The target is an acylphosphatase from Litorilituus, or possibly one domain of it. The site lies along one of its helices, the loop that follows and a neighbouring strand, and the binder is a helical minibinder of 92 residues.

Target sequence: MTTKQIKAIVSGKVQRVWFRANTQKKAIELGLTGQAINLANGNVEVIACGEQADIEQLIAWLHIGSEKAVVDKVEVEELESVATFTDFTTG

Starting binder: SRRERLLRRQQRRIIARLRAEGVPEEALAFLASIPLSKFAEHRRRLRRGEPSTLAGALARVIASGGVPAARAEELLRRILSEEDAELERALR

Predicted structure:
């Protein structure tokens, strides 16, 4: 069994449009842990941990985003980190 | 509205064409789950040559089902382009 961890940087109109809250909801539905954090440059950073297939579904959703969000780019990096998350939070 | 009905019909046609090309049902379900307004936005971006994240989204789901990402992206761009031209004529 292998748990994967990724970091996604989401660019576009993605702050102040409920993007983090909807990312959290989707991640919980998929059984993923991690976080979605607003960055000072206007992007959102998403860290997601869990099964590969579930992570791929979250990444696909990030390309679409919440209703009012306008996503321009999703840049994904697979992490070698062993950071541990017990839930999915926003910040 | 007539626009919403035409968009929904087009979404169904795109899904049917992707199914005929062998795209897995889980990827088709993902496409069907996209709100019509989001679907329409990404179609317009592709028609205009603007960046669109829809192709990337589908490629990630389709690749997990065993279809190569590059093939998935090619199929989506071709089918969307053809269906967008059909929709634009219907809306005139």
């Amino acid at each position: 069994m292998t748990t994967k961890q990724i970091k996604a940087i989401v660019s576009g109109k993605v702050q102040r449009v409920w993007f983090r809250a909807n990312t959290q909801k989707k991640a919980i539905e998929l059984g993923l842990t991690g976080q979605a954090i607003n960055l000072a440059n206007g992007n959102v950073e998403v860290i997601a941990c869990g099964e590969q297939a579930d992570i791929e579904q979250l990444i696909a959703w990030l390309h679409i985003g919440s209703e009012k969000a306008v996503v321009d780019k999703v840049e994904v990096e697979e992490l070698e980190s062993v950071a541990t998350f017990t839930d999915f939070t926003t910040g | 509205s007539r626009r919403e009905r035409l968009l929904r019909r087009q979404q169904r046609r795109i899904i049917a064409r992707l199914r005929a090309e062998g795209v897995p049902e889980e990827a088709l379900a993902f496409l069907a789950s996209i709100p019509l307004s989001k679907f329409a936005e990404h179609r317009r971006r592709l028609r205009r040559g603007e960046p669109s994240t829809l192709a990337g989204a589908l490629a990630r789901v389709i690749a997990s089902g065993g279809v190569p990402a590059a093939r998935a992206e090619e199929l989506l761009r071709r089918i969307l382009s053809e269906e967008d031209a059909e929709l634009e004529r219907a809306l005139r």

Nothing here is measured in a lab: the structures are computed, and each effect is judged by how a model scores the interface. Every variant mutates the working design, the best binder so far, and is compared with it.

What do P24S, K38Q and A55F do together? The binder's K38, in helix 3, hydrogen-bonds to the backbone of target I64, S66 and A69 and lies against I64 and E67. Its loop residue P24 and helix 4 residue A55 make no lasting contact.

Prediction: The variant scores above the start and becomes the working design. Q38 keeps those backbone bonds and adds one to E67, while S24 and F55 stay off the target. Elsewhere, binder R45 gains a salt bridge with target D72. Glutamine's amide can both donate and accept hydrogen bonds, which plausibly suits exposed backbone, but the three mutations share the credit.

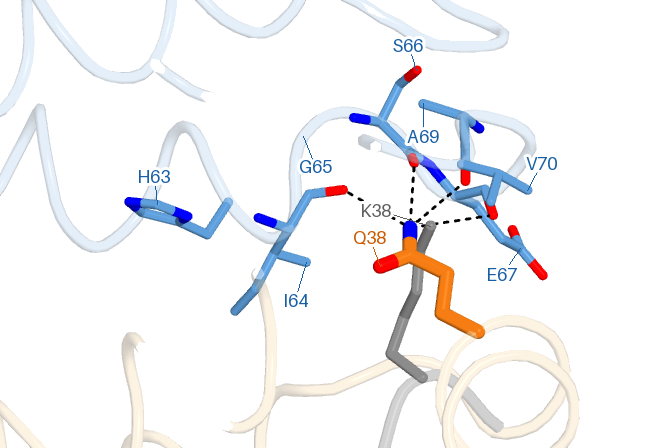
K38Q beside target I64, S66, E67 and A69, with the old side chain gray, the new one orange and target residues blue. Throughout, dashed lines are the polar contacts of just the one model drawn; the discussion ignores those that don't recur across predictions.

How does T53E fare? The binder's T53, in the loop before helix 4, hydrogen-bonds to target H63 and rests on V71 and D72.

Prediction: It scores far below the working design, and the model finds no reliable binding mode. Glutamate is longer than threonine and would bring negative charge near target D72, either of which could explain the loss.

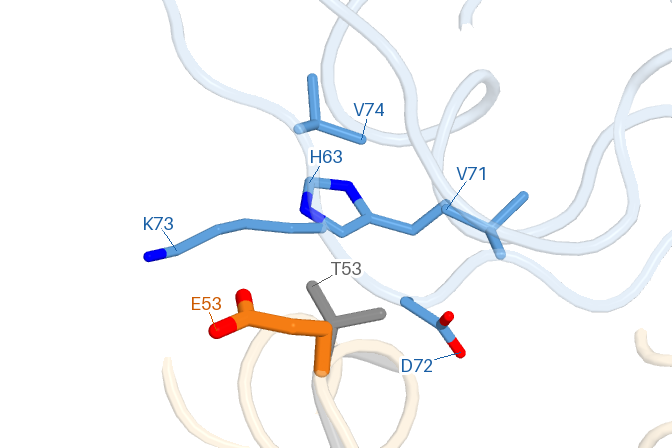
T53E near target H63, V71 and D72.

What follows from P35R? The binder's P35, in the loop leading into helix 3, sits against target I64 and E67.

Prediction: The score falls far below the working design's, with no trustworthy placement. Arginine might seem a partner for target E67, but proline's compact ring and rigid backbone probably serve this loop better.

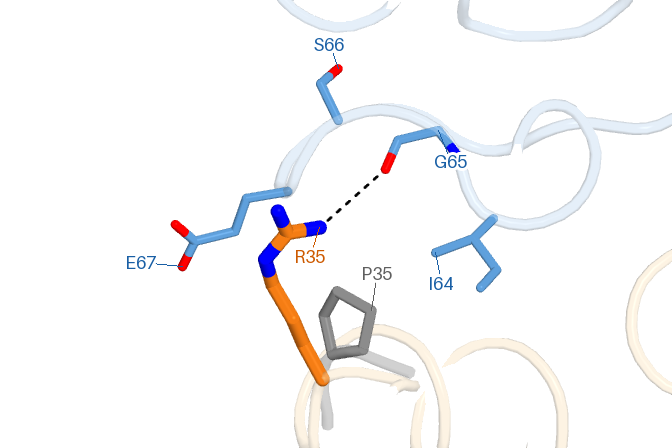
P35R alongside target I64 through E67.

What if S37K accompanies T53E? The binder's S37, in helix 3, only grazes target E67, while T53 engages target H63, V71 and D72.

Prediction: The pair scores far below the working design and cannot be docked with confidence. T53E does this alone, so the result says little about S37K.

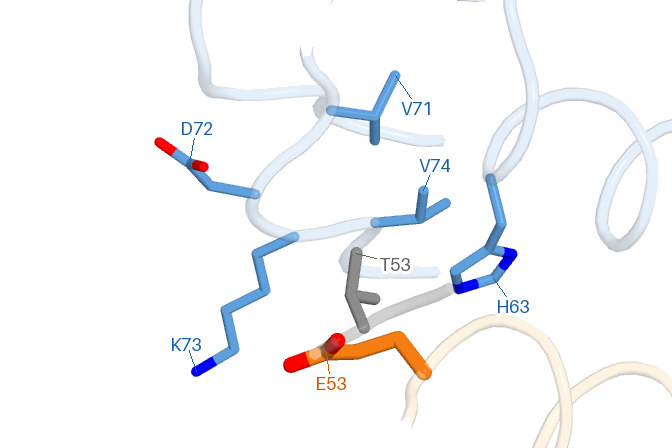
T53E with target H63 and V71 through V74.

How do R45L and V61Y combine? The binder's R45, in helix 3, forms the salt bridge with target D72, and V61, in helix 4, brushes target A60.

Prediction: Far below the working design is where this variant scores, and its placement is uncertain. Leucine cannot make the salt bridge, and tyrosine may crowd the target helix. Either could be responsible.

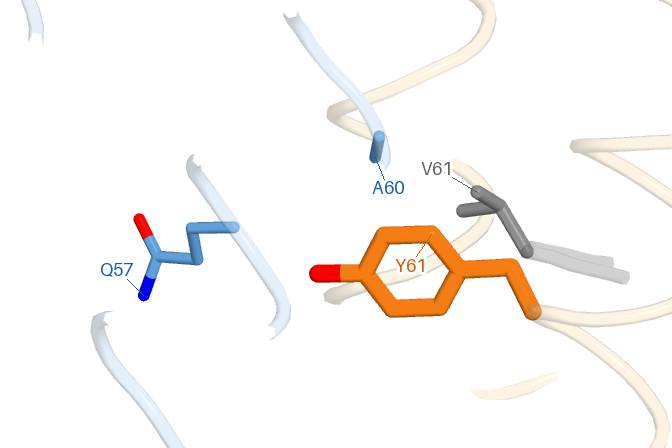
V61Y near target Q57 and A60.

What comes of F30M, P35D and R60K? The binder's F30, in helix 2, covers target A60 and I64, and P35 meets target I64 and E67. Its R60, in helix 4, just reaches target H63.

Prediction: The trio scores far below the working design, with no dependable complex. Losing the aromatic ring or placing an acid near target E67 could each hurt, but the effects cannot be separated.

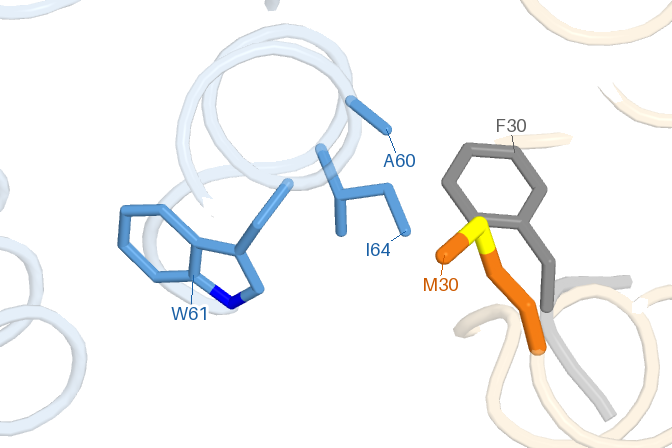
F30M by target A60, W61 and I64, with the variant overlaid on the earlier pose.

What does T53H do? It replaces the binder threonine that bonds to target H63 and leans on V71 and D72.

Prediction: This scores far below the working design and yields no convincing pose. Histidine carries no negative charge, so repulsion alone cannot account for both T53 replacements. A need for threonine's small size or its hydroxyl would fit both.

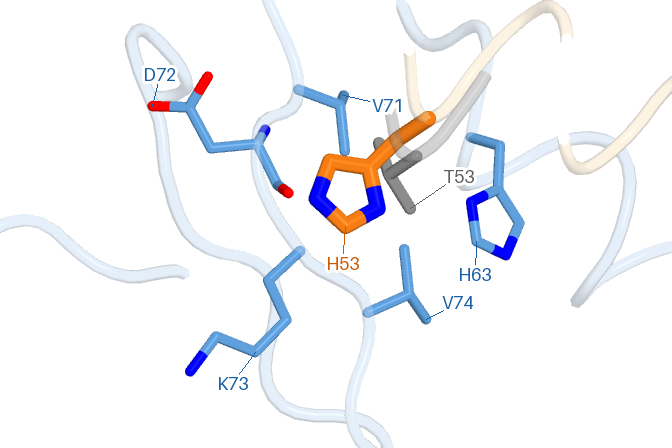
T53H beside target H63, V71 and D72.

What about S37R, H42W and V61F? All three binder positions touch only lightly: S37 at target E67, H42 (helix 3) at V70 and V71, and V61 at A60.

Prediction: The variant scores far below the working design, and no pose is credible. Every side chain grows, so crowding is a reasonable guess, though no single mutation can be blamed.

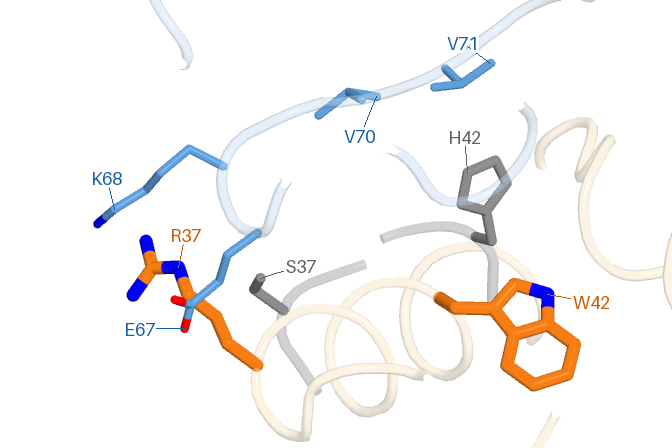
S37R and H42W near target E67, K68, V70 and V71.

Where do F30M, E41Y and L54Y lead? The binder's F30 lies on target A60 and I64, E41 in helix 3 skims V70, and L54 in helix 4 presses on I64.

Prediction: They score far below the working design, leaving the docking unresolved. Two of the mutations alter the cover over target I64, which may spoil a close hydrophobic fit. F30M is again a suspect, but only in company.

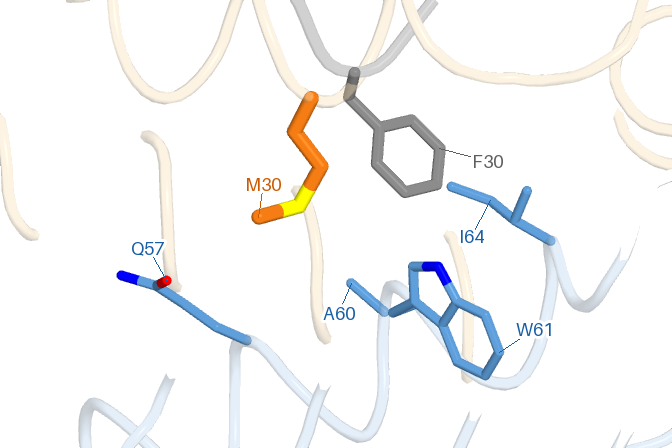
F30M with target Q57, A60, W61 and I64.

What is the effect of Q38Y? The binder's Q38 touches target I64 and hydrogen-bonds to the backbone of I64, S66, E67 and A69.

Prediction: Tyrosine scores far below glutamine, with no reliable arrangement of the chains. A stiff ring tipped by a hydroxyl probably cannot reach into the loop as glutamine and the original lysine do.

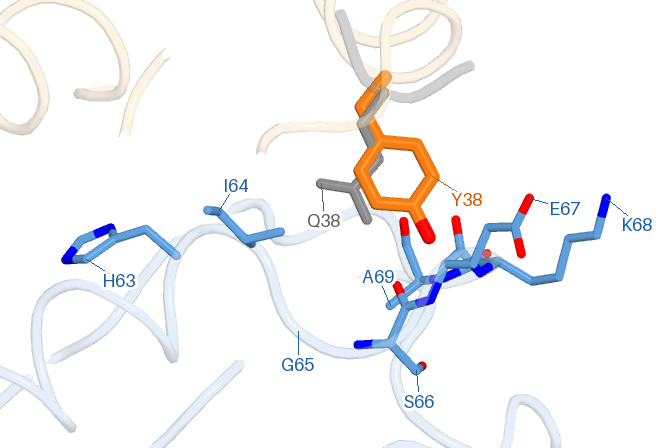
Q38Y beside target H63 through A69, with the variant overlaid on the earlier pose.

How do P35K and Q38E perform? The binder's P35 rests on target I64 and E67, and Q38 holds the nearby target backbone.

Prediction: The pair scores below the working design, and the binder shifts. K35 touches target I64 and bonds to the S66 backbone. E38 still touches I64 but makes none of glutamine's hydrogen bonds, and the bridge from binder R45 to target D72 disappears. A charged glutamate cannot donate to backbone carbonyls, a likely cause, although P35K may contribute.

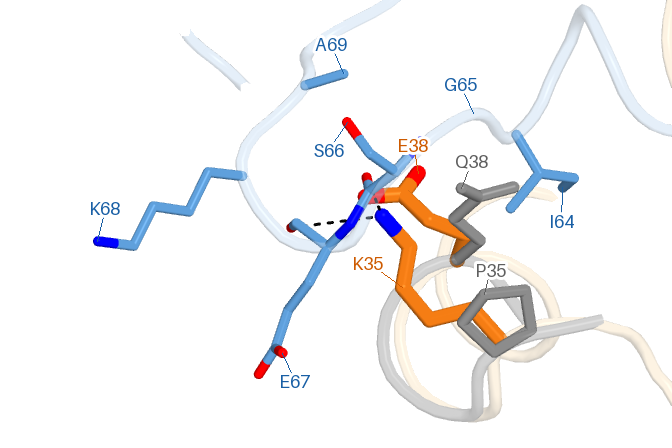
Q38E and P35K near target I64 through A69, with the old binder overlaid on the new pose.

What happens with S52Q and L58V? Neither the binder's loop residue S52 nor its helix 4 residue L58 has a persistent target contact.

Prediction: This variant scores above the working design and replaces it. Neither new residue holds steady contact either. Binder T53 now lies against target H63, while binder L54 leaves target I64. The contacts do not explain the gain, which may come from a subtle change in the binder's own shape.

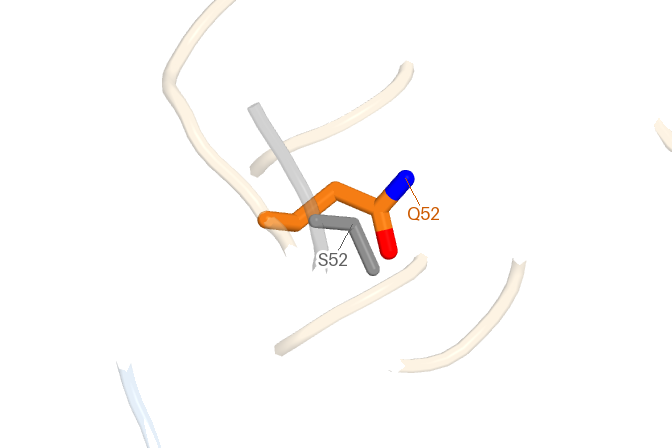
S52Q, with no target residue near enough to draw.

What does A57F bring? The binder's A57, in helix 4, sits against target H63.

Prediction: It scores far below the working design. F57 touches both target A60 and H63, but binder T53 loses a hydrogen bond to H63 and its contact with V71, engaging D72 and K73 instead. The ring seems to displace its neighbour, so added contact need not mean a better fit.

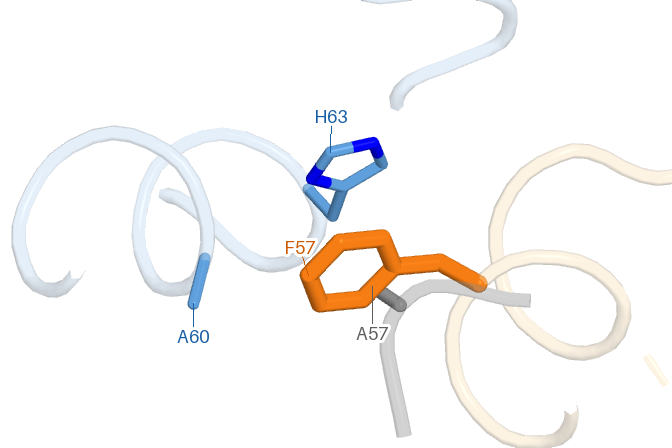
A57F next to target A60 and H63.

How does Q38S compare? The binder's Q38 still bonds to the backbone of target I64, S66, E67 and A69.

Prediction: Serine scores far below glutamine. It only brushes target I64 and A69, and new backbone bonds from binder S37 to target E67 and binder H42 to target V71 do not compensate. Serine is presumably too short. In this pose, position 38 appears to need a long, flexible hydrogen-bond donor.

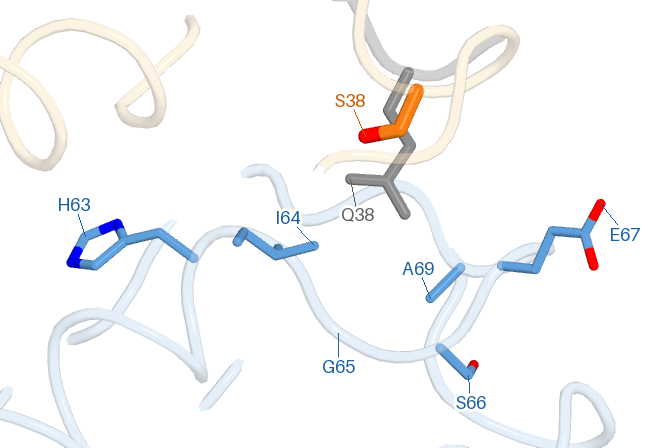
Q38S beside target I64, S66, E67 and A69.

What results from F30Q? The binder's F30 lies across target A60 and I64.

Prediction: The score drops far below the working design's, and the binder has no assured position. A polar amide is probably poor cover for this hydrophobic patch. Together with the methionine variants, this suggests that the aromatic ring matters.

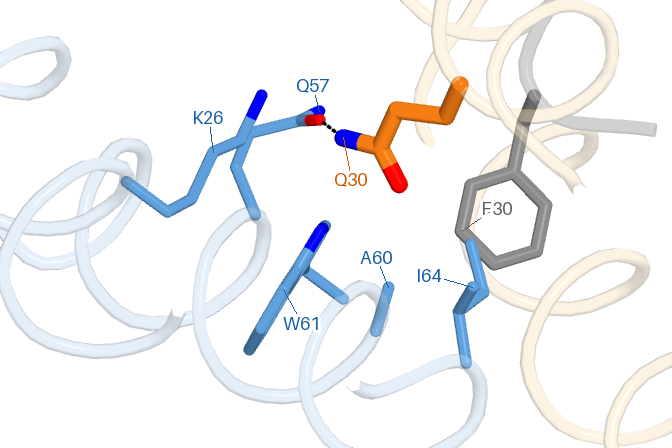
F30Q near target A60, W61 and I64.

What does S37K do alone? The binder's S37 makes only glancing contact with target E67.

Prediction: It scores above the working design and is kept. The pose shifts, and K37 has no stable target contact. Binder F30 gains target W61, and binder H42 lies against target H63 and bonds to its backbone. Meanwhile, binder P35 leaves target E67, and Q38 loses its bonds to I64 and S66. Long-range attraction to target E67 is conceivable, but no direct contact explains the gain. The earlier collapse of this mutation paired with T53E therefore likely reflects T53E.

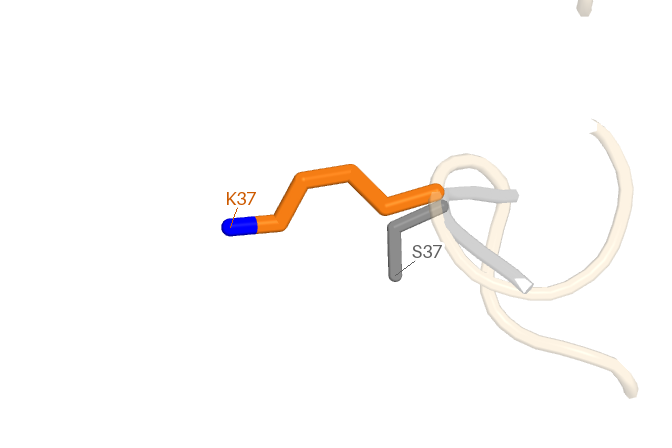
S37K, with the old binder overlaid on the new pose and no target residue near enough to draw.

The best design overall carries P24S, S37K, K38Q, S52Q, A55F and L58V. It scores far above the start, and its interface is predicted with confidence.

Final binder: SRRERLLRRQQRRIIARLRAEGVSEEALAFLASIPLKQFAEHRRRLRRGEPQTLFGAVARVIASGGVPAARAEELLRRILSEEDAELERALR

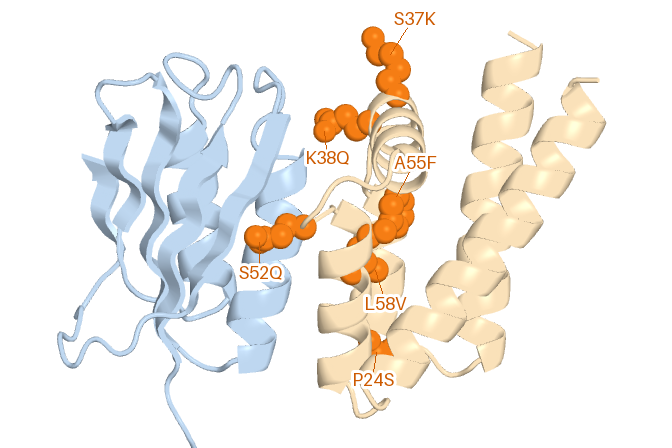
The final complex, with the target pale blue, the binder pale orange and the mutated side chains as orange spheres.

The predictions favor hydrophobic cover for target A60, W61 and I64, supplied by an aromatic F30 with I34 and L54, and a small A57 close against the target helix. Polar binder residues surround this patch in the final model. E26 bonds to target Q57, R60 pairs with E56, and H42, R45 and Q52 bond to the backbone at H63, V71–D72 and V76, respectively. Most of these are not tested singly.

The predictions also favor glutamine at binder position 38, threonine at 53 and proline at 35. That evidence comes from before the last shift in pose, after which Q38 mainly rests on target I64 and neither T53 nor P35 is a main contact. They disfavor a polar residue at 30, arginine at 35, a short or aromatic residue at 38, larger residues at 53 and a bulky ring at 57. Positions with little or no target contact are worth exploring, since gains arise there too, but every variant that puts a new aromatic side chain at a contact position scores far lower.